Scientist: The surface this antibody Fv covers is a patch of strands and loops, part charged and part hydrophobic, on the large ribosomal subunit protein uL24 from the Parcubacteria group.

The target sequence is: MNFRKGDRIKMMTGSDRGKAGAVLAAFPKERRIVAEGINVKKKHMRPRKQGQKGELVRMPMPFPASRAALVCGTCDKPTRVGRQSTEGGKARVCKKCGSTL

The starting antibody, numbered sequentially along each chain, is: VH: EVQLQESGPSLVKPSQTLSLTCSVTGDSVTSGVWSWIRKFPGNKLEYMGYIINNEYTDYHPSLKSRISITRDTSKNQYYLQLNSVTTEDTATYYCASATGDVWGAGTTVTVSS VL: DIVLTQSPATLSVTPGDSVSLSCRASQSISYRLHWYQQKSHESPRLLIKYTKELLSGIPSRFSGSGSGTDFTLSINSVETEDFGMYFCQQRYGDSITFGGGTKLEIK

Predicted structure:
């Protein structure tokens, strides 16, 4: 999975298509991410007492990483991710312009 | 309009636990991702960590052994606990959205005998 | 941790001057550099995210540039309300870190 915390992403599919945000968590085994302001769902919270009505709340939920693209800071556009060897290991690079991602 | 406000003690003794509360108004605590940030004397800022909707937390590595960030949806609040404080933990503590768009006013905590 | 070094530590100017504040990273952070302002007795305010994206409500006299390790916050024609502390922040490494700050003060 090509996303890490702090990445700037843009949603390419789904109900959030066109929204941009920062990655806040990545779940590589599940291929899901959480991003601020993305995939915010209304969810019923369980009642705290028997007979009490549950709460309707808004929650950012994990979503499939395949719905998002990494935004290149140089191109200012969604891009595909390449890899380039560096002294510190492999770096993610923009396949359009070669800038570090 | 989302607003954040810190509350808690202004003085804590060394070796004790610092406990702060952030009250969220204008939206539900479950609708955002919330952080704690502190400013030391001398104007050094430190990003302490944040809590996500499912109570997933992300902590600064230097604090991991003694920090806890939690939330209470019924009170619309989230919390900082910092264990085993020293005088080096004297700072102004801020609650903020995880990406820094919204900040509380800050609360100054002194750790002293 | 990725260290951010801000210079100068203090910058004394007259209103109307144009200024540039420097932030240098200890390693490449791509474009993930953010700028905050903090005036006396106020909370920090996010000005610019991702090097150059101005937040809504921030005056157009503020701009950001740079990439990799060297970043600049520019203020075209400083106004009296601009005096205060400026901090850079990175969100590239495993931990989020801030620079030491630049104090912009009236001459």
């Amino acid at each position: 999975m090509n996303f890490r915390k702090g990445d700037r992403i843009k949603m390419m599919t789904g109900s959030d298509r066109g929204k941009a945000g920062a990655v806040l968590a990545a779940f590589p085994k599940e291929r899901r991410i959480v991003a601020e302001g993305i995939n915010v769902k209304k969810k019923h919270m369980r009642p705290r007492k028997q007979g009490q009505k549950g709460e309707l709340v808004r929650m950012p939920m994990p979503f499939p990483a395949s719905r998002a693209a990494l935004v290149c800071g140089t191109c200012d556009k969604p891009t595909r991710v390449g890899r380039q060897s560096t002294e510190g290991g492999k770096a993610r690079v923009c396949k359009k312009c070669g800038s570090t991602l | 309009e989302v607003q954040l406000q810190e509350s808690g003690p202004s003085l804590v003794k060394p070796s004790q636990t610092l406990s702060l509360t952030c009250s969220v108004t204008g939206d539900s605590v479950t609708s955002g991702v919330w952080s704690w940030i502190r400013k030391f004397p001398g104007n050094k800022l430190e990003y302490m960590g944040y809590i996500i909707n499912n109570e997933y937390t992300d902590y600064h590595p230097s604090l991991k052994s003694r920090i806890s960030i939690t939330r209470d949806t019924s009170k619309n609040q989230y919390y900082l606990q910092l264990n085993s404080v020293t005088t080096e933990d004297t700072a102004t503590y801020y609650c903020a959205s995880a990406t820094g768009d919204v900040w509380g006013a800050g609360t100054t905590v002194t750790v002293s005998s | 941790d990725i260290v951010l070094t801000q210079s100068p530590a203090t910058l004394s100017v007259t209103p109307g001057d144009s200024v540039s504040l420097s932030c240098r990273a200890s390693q490449s952070i791509s474009y993930r550099l953010h700028w905050y302002q903090q005036k006396s007795h106020e909370s920090p305010r996010l000005l610019i995210k991702y090097t150059k994206e101005l937040l809504s409500g921030i005056p157009s006299r503020f701009s950001g540039s740079g990439s990799g390790t060297d970043f600049t916050l520019s203020i075209n024609s400083v106004e009296t309300e601009d005096f205060g502390m400026y901090f850079c922040q990175q969100r590239y490494g495993d931990s989020i870190t801030f620079g030491g700050g630049t104090k912009l003060e009236i001459k």

How does it sit on the target?

Colleague: The structures and binding effects all come from prediction, so they are plausible guesses, not measurements. The heavy chain covers the target's Leu24, Phe27 and Val34 and reaches Lys5, Glu36 and Arg58. The light chain lies over the target's Gly6, Asp7 and Arg8.

Scientist: The first step is light-chain R32T, in CDR-L1. What happens?

Colleague: The modelled interaction gets much weaker. Light-chain Arg32 rests against the target's Gly6 and Asp7 and forms a salt bridge with Asp7. Threonine is short and uncharged, and the complex cannot be placed reliably. That bridge probably outweighs any repulsion from the target's nearby Arg92.

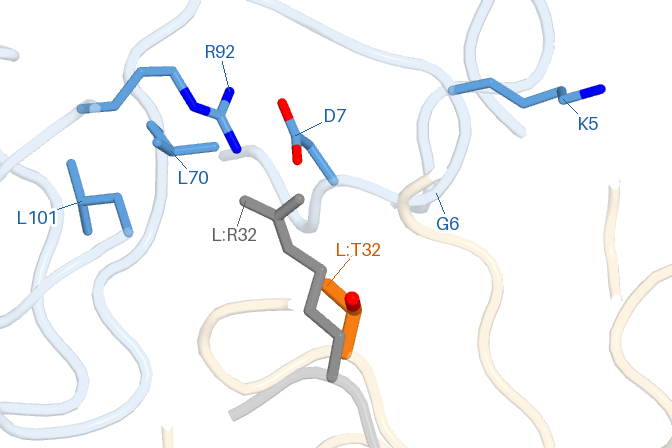
Light-chain R32T near target Gly6, Asp7 and Arg92, with the old side chain gray, the new one orange and target residues blue. Each close-up shows one of several predicted models, with close polar atoms joined by dashes; the text counts only contacts that most of the models share.

Scientist: And light-chain K52N, in CDR-L2?

Colleague: It is predicted to be strongly deleterious, leaving no dependable binding geometry. The lysine only grazes the target's Gly73 and Asp76. Its charge may help near that aspartate, but such faint contacts hardly explain the loss.

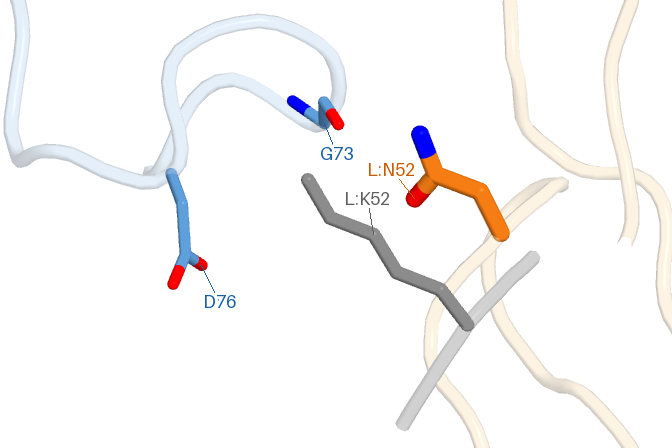
Light-chain K52N beside target Gly73 and Asp76.

Scientist: What about heavy-chain Y50W in CDR-H2 with T99R in CDR-H3?

Colleague: The pair is computed to be highly unfavorable, and the docking becomes uncertain. Heavy-chain Tyr50 lies against the target's Leu24 and hydrogen-bonds to its backbone, while heavy-chain Thr99 hydrogen-bonds to the target's Glu36. Both replacements are bulkier and could disturb these fits, even though arginine complements glutamate in charge.

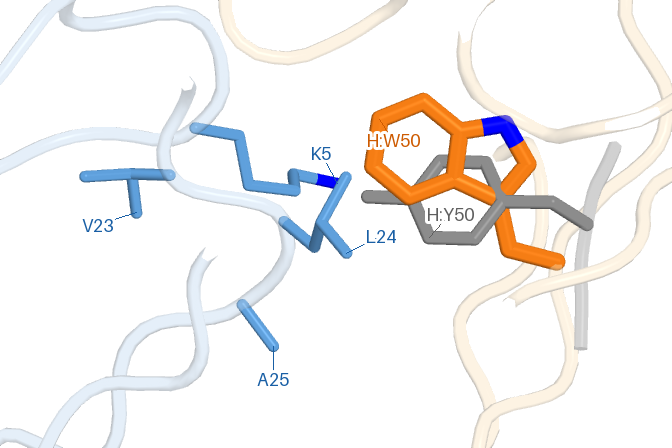
Heavy-chain Y50W with target Val23, Leu24 and Ala25.

Scientist: How does light-chain R32D fare?

Colleague: Predicted binding weakens sharply, with no trustworthy placement. Aspartate might suit the target's Arg92, but it replaces the salt bridge to Asp7 with a like charge. Together with the threonine result, this suggests the position needs a long, positive side chain.

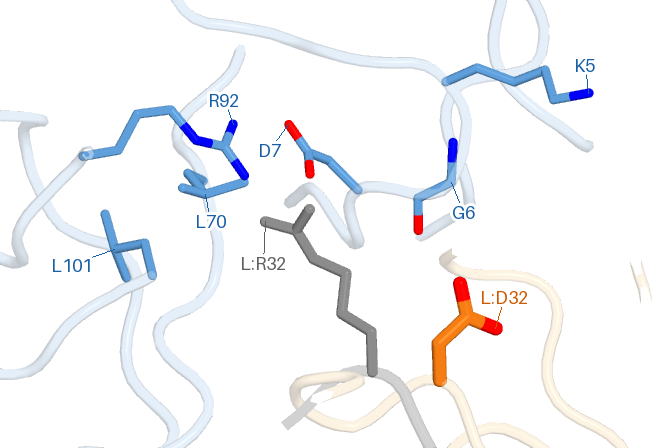
Light-chain R32D near target Asp7 and Arg92.

Scientist: Next is heavy-chain T30P, in CDR-H1.

Colleague: The modelled interaction gets stronger, and this becomes the running best. The threonine touches the target's Val57 and hydrogen-bonds to the backbone of Arg58, whereas proline just brushes Gly37. Heavy-chain Asp27 and Ser31 also lose their bonds to that arginine. Lost contacts don't explain a gain, but proline restricts the backbone and may favor a better overall fit.

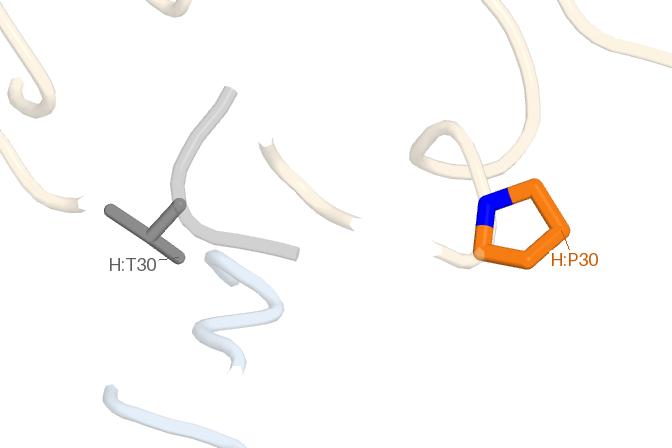
Heavy-chain T30P, with the old binder overlaid on the new pose and no target residue close enough to draw.

Scientist: What does heavy-chain P30T do together with D101E, in CDR-H3?

Colleague: That combination is computed to be very unfavorable. Heavy-chain Thr30 and Ser31 regain their hydrogen bonds to the backbone of the target's Arg58, but the proline's advantage is presumably gone. Glutamate, like the aspartate it replaces, leaves a negative charge near the target's Glu36, and its extra length may add to the cost.

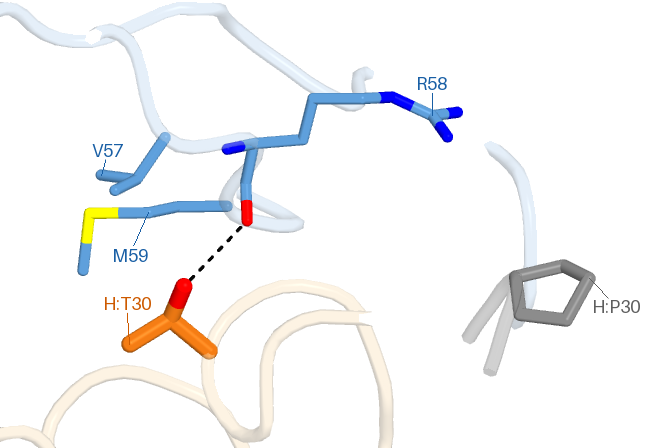
Heavy-chain P30T near target Val57, Arg58 and Met59, with the old binder overlaid on the new pose.

Scientist: And heavy-chain D58N in CDR-H2 with light-chain Y50R in CDR-L2?

Colleague: The prediction is strongly deleterious, without a credible arrangement of the complex. Asparagine cannot keep the aspartate's salt bridge to the target's Lys5. In the running best, light-chain Tyr50 leans on the target's Arg8 and hydrogen-bonds to the Gly6 backbone, so arginine there would face another positive charge. Either substitution could be responsible.

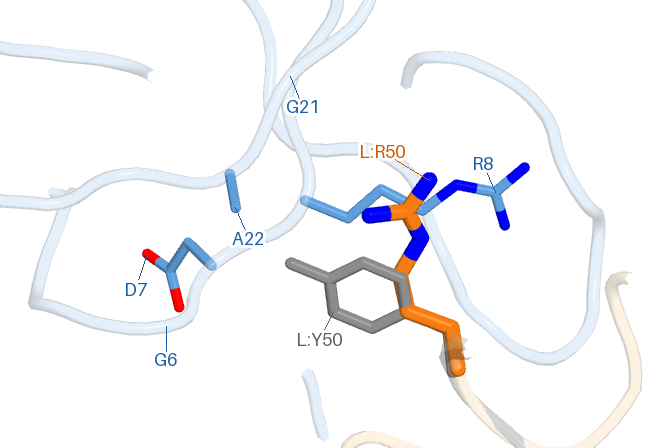
Light-chain Y50R near target Gly6, Asp7 and Arg8, with the variant overlaid on the earlier design's pose.

Scientist: What about heavy-chain S28G, in CDR-H1, with light-chain Y50M?

Colleague: The modelled interaction gets weaker. Glycine gives up the serine's faint touch on the target's Arg58 and may loosen the loop. Methionine still lies against the target's Arg8, but has neither a ring nor a hydroxyl, and the hydrogen bond to Gly6 disappears.

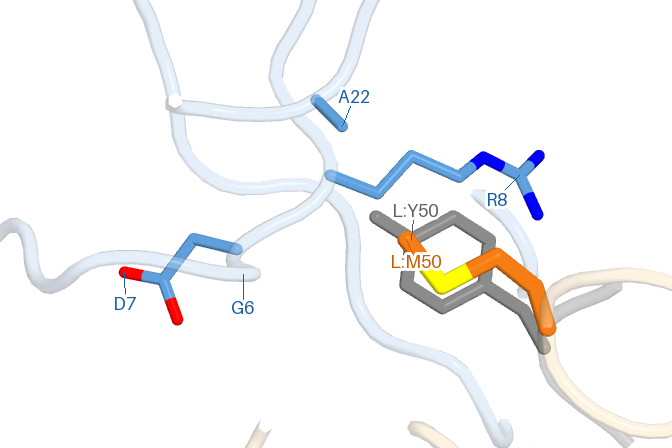
Light-chain Y50M beside target Gly6, Asp7 and Arg8.

Scientist: And light-chain Y50Q alone?

Colleague: A large loss is predicted, and the binding mode is unresolved. Glutamine can form hydrogen bonds, but lacks tyrosine's broad face for resting on the target's Arg8. Polarity alone seems insufficient here.

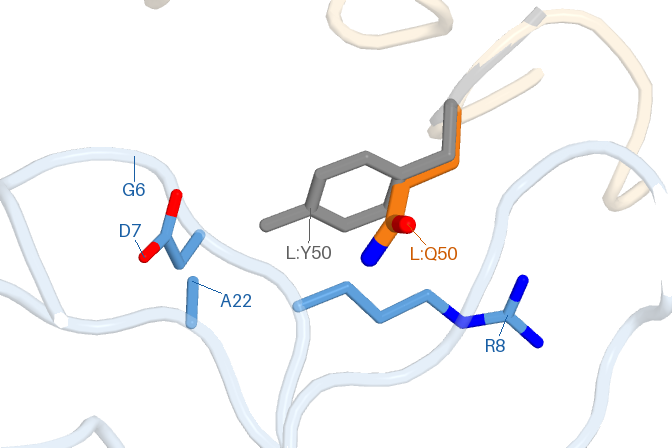
Light-chain Y50Q near target Gly6 and Arg8, with the variant overlaid on the earlier design's pose.

Scientist: This step pairs heavy-chain N53P with D58V, both in CDR-H2.

Colleague: It is computed to be very unfavorable, and no convincing pose emerges. Heavy-chain Asn53 contacts the target's Met59 and hydrogen-bonds to the Pro60 backbone. Proline cannot donate that bond and may distort the loop, while valine removes the charge paired with the target's Lys5. Their shares can't be separated.

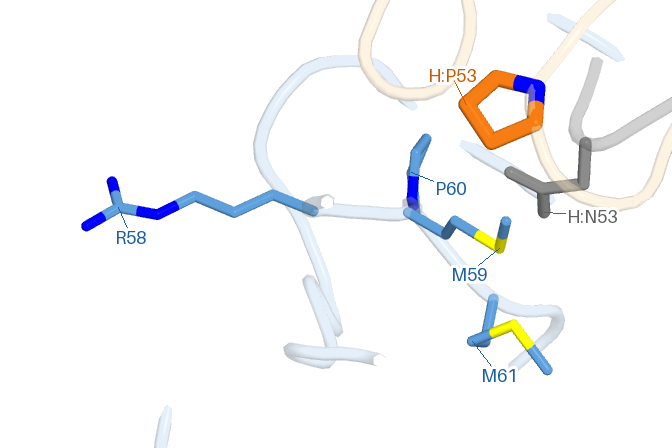
Heavy-chain N53P beside target Met59, Pro60 and Met61.

Scientist: What comes of heavy-chain P30M?

Colleague: The modelled interaction gets far weaker. Methionine reaches the target's Met45, Val57 and Met59, much more than proline touches, and heavy-chain Ser31 recovers its backbone bond to Arg58. However, heavy-chain Asn53 loses its bond to the target's Pro60. As with threonine, engaging this patch may come at the expense of the wider fit.

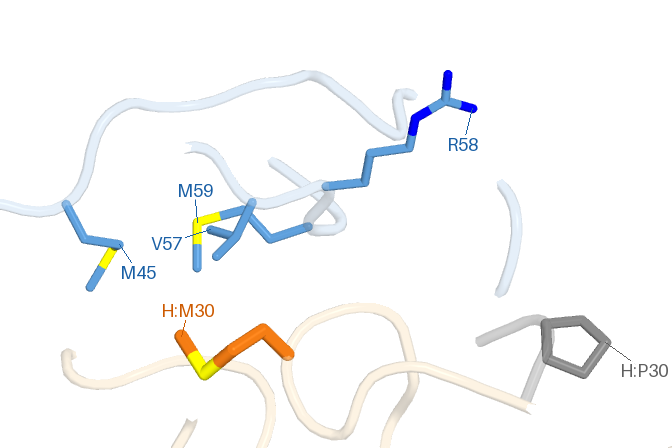
Heavy-chain P30M near target Met45, Val57 and Met59, with the old binder overlaid on the new pose.

Scientist: And heavy-chain S28N with G32M, both in CDR-H1?

Colleague: They are predicted to be beneficial and join Pro30 in the running best. Both positions only skim the target's Arg58, before and after, and heavy-chain residue 32 loses a faint touch on Pro60. Elsewhere, the backbone of heavy-chain Val29 gains a hydrogen bond to Arg58. Light-chain Tyr50 settles against the target's Asp7, while light-chain Arg32 loses its packing against Gly6. The benefit looks indirect, perhaps through loop shape, and neither substitution can take sole credit.

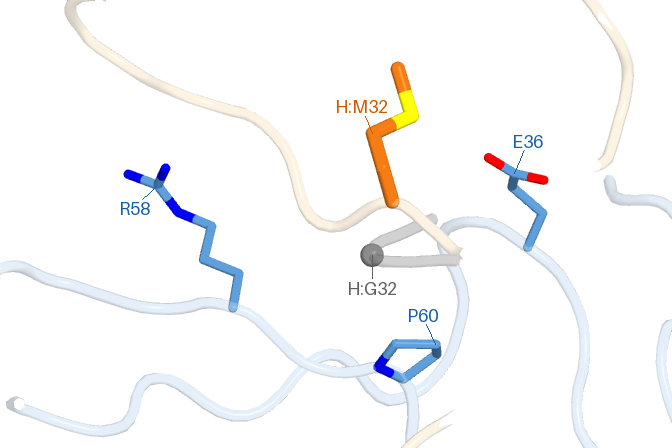
Heavy-chain G32M with target Glu36, Arg58 and Pro60.

Scientist: How about heavy-chain N28Q with light-chain Y50H?

Colleague: Computed binding is much weaker. Glutamine still skims the target's Arg58, but heavy-chain Val29 loses its bond there. Histidine keeps contact with the target's Arg8, yet lacks the tyrosine's hydrogen bonds, which now reach the backbones of both Gly6 and Asp7. Light-chain Arg32 also loses a bond to the target's Leu101, so the disturbance appears to spread.

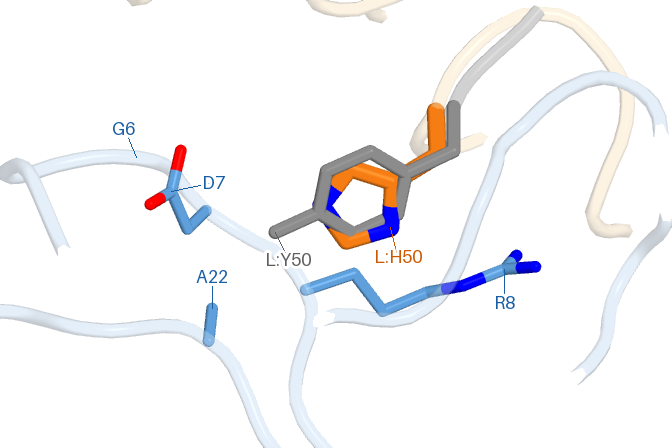
Light-chain Y50H beside target Gly6, Asp7 and Arg8.

Scientist: And heavy-chain N53L with light-chain Y50W?

Colleague: This is predicted to be about neutral, so the running best stays. Leucine drops the asparagine's contacts with the target's Met59 and Pro60. Tryptophan loses the bonds to the target's Gly6 and Asp7, but covers Ala22 as well as Arg8. Its larger ring may compensate, which would mean these hydrogen bonds are not indispensable.

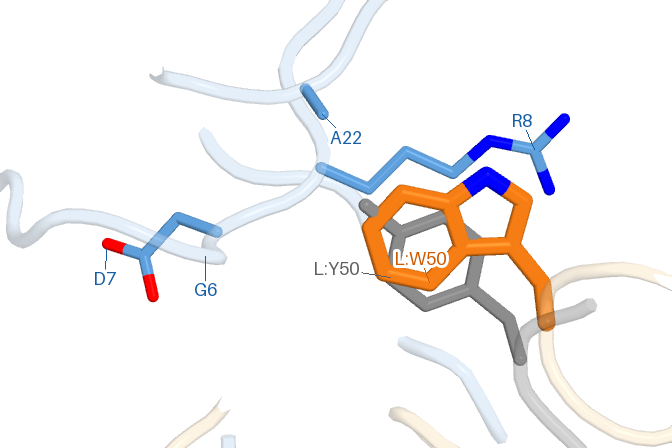
Light-chain Y50W with target Gly6, Asp7, Arg8 and Ala22.

Scientist: What does heavy-chain Y56T do, in CDR-H2?

Colleague: It is computed to be unfavorable. Tyrosine spans the target's Ala25 and Phe27, while threonine reaches only Phe27. The smaller side chain probably leaves more of this hydrophobic patch uncovered. Light-chain Arg32 also loses its bond to the target's Leu101.

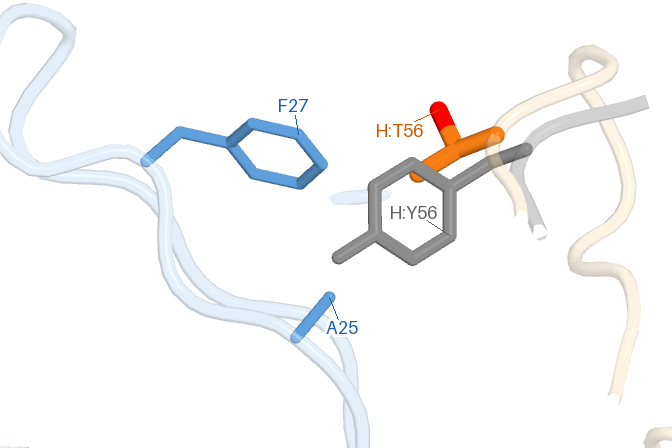
Heavy-chain Y56T against target Ala25 and Phe27.

Scientist: What about heavy-chain N28Y with P30I?

Colleague: The modelled interaction gets weaker. Tyrosine brushes the target's Glu55, Leu56 and Arg58, and isoleucine trades proline's light touch on Arg58 for one on Val40. Heavy-chain Val29 loses its bond to that arginine. Added bulk brings little firm contact, and removing proline may again alter the loop.

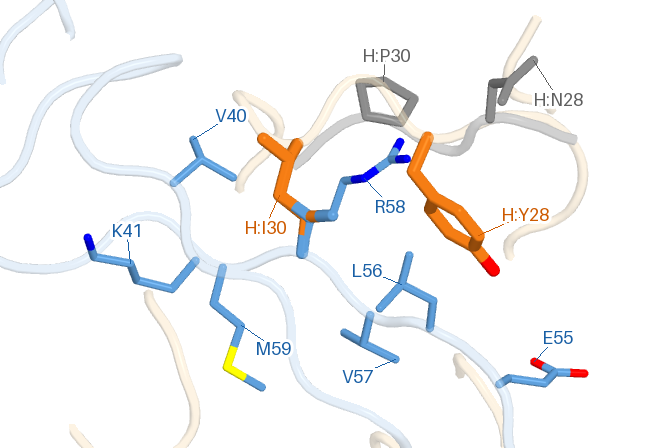
Heavy-chain P30I and N28Y near target Val40, Glu55, Leu56 and Arg58.

Scientist: And heavy-chain N28Y with V29D?

Colleague: The pair is predicted to be deleterious. Neither new residue holds a steady contact, so the bond from heavy-chain residue 29 to the target's Arg58 goes. Heavy-chain Pro30 gains contact with the target's Val40 and Arg58, but heavy-chain Tyr56 slips off Ala25. Putting a charge in place of hydrophobic valine may rearrange the loop, though tyrosine could contribute too.

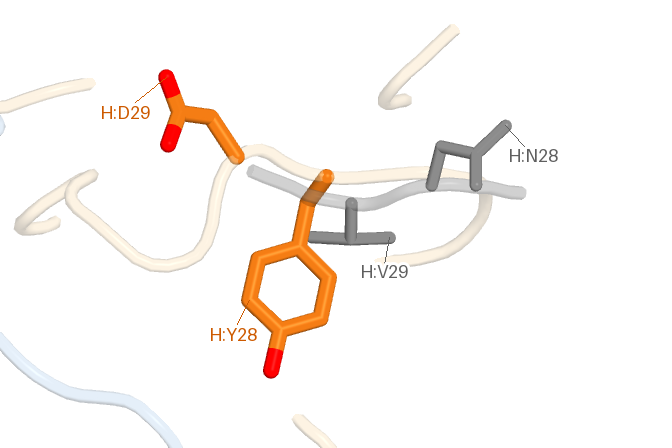
Heavy-chain N28Y and V29D, with the old binder overlaid on the new pose and no target residue close enough to draw.

Scientist: Which design comes out best overall?

Colleague: The one carrying heavy-chain S28N, T30P and G32M. Its predicted binding is far stronger than the starting antibody's, with moderate confidence in the modelled interface.

Its sequence is: VH: EVQLQESGPSLVKPSQTLSLTCSVTGDNVPSMVWSWIRKFPGNKLEYMGYIINNEYTDYHPSLKSRISITRDTSKNQYYLQLNSVTTEDTATYYCASATGDVWGAGTTVTVSS VL: DIVLTQSPATLSVTPGDSVSLSCRASQSISYRLHWYQQKSHESPRLLIKYTKELLSGIPSRFSGSGSGTDFTLSINSVETEDFGMYFCQQRYGDSITFGGGTKLEIK

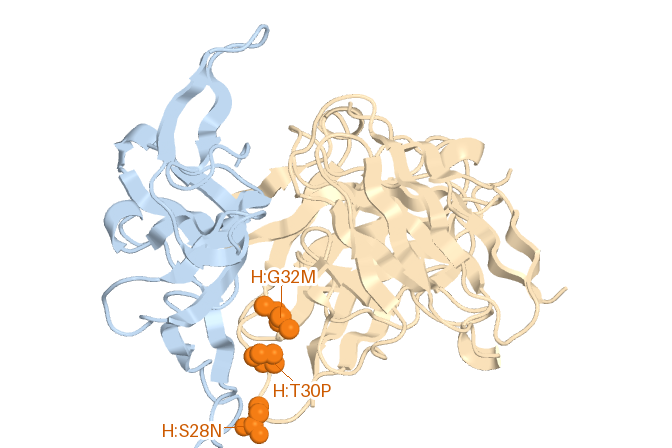
The whole final complex, with the target pale blue, the binder pale orange and side chains that differ from the start as orange spheres.

Scientist: So what does this target want from a binder?

Colleague: The predictions favor matched charges: light-chain Arg32 for the target's Asp7 and, less certainly, heavy-chain Asp58 for Lys5. They favor keeping light-chain Lys52, which in the final design hydrogen-bonds to the target's Gly73 backbone. They also favor large aromatic rings, with tyrosine or possibly tryptophan at light-chain 50 against the target's Arg8, and heavy-chain Tyr56 over Ala25 and Phe27. Heavy-chain Tyr50 on the target's Leu24 and Thr99 at Glu36 look worth retaining, though they change only as a pair.

In heavy-chain CDR-H1, shape seems to matter more than direct contact, with Pro30 preferred alongside Asn28, Val29 and Met32. The predictions argue against breaking the salt bridges, shrinking the aromatic side chains, or replacing that proline just to touch more of the target.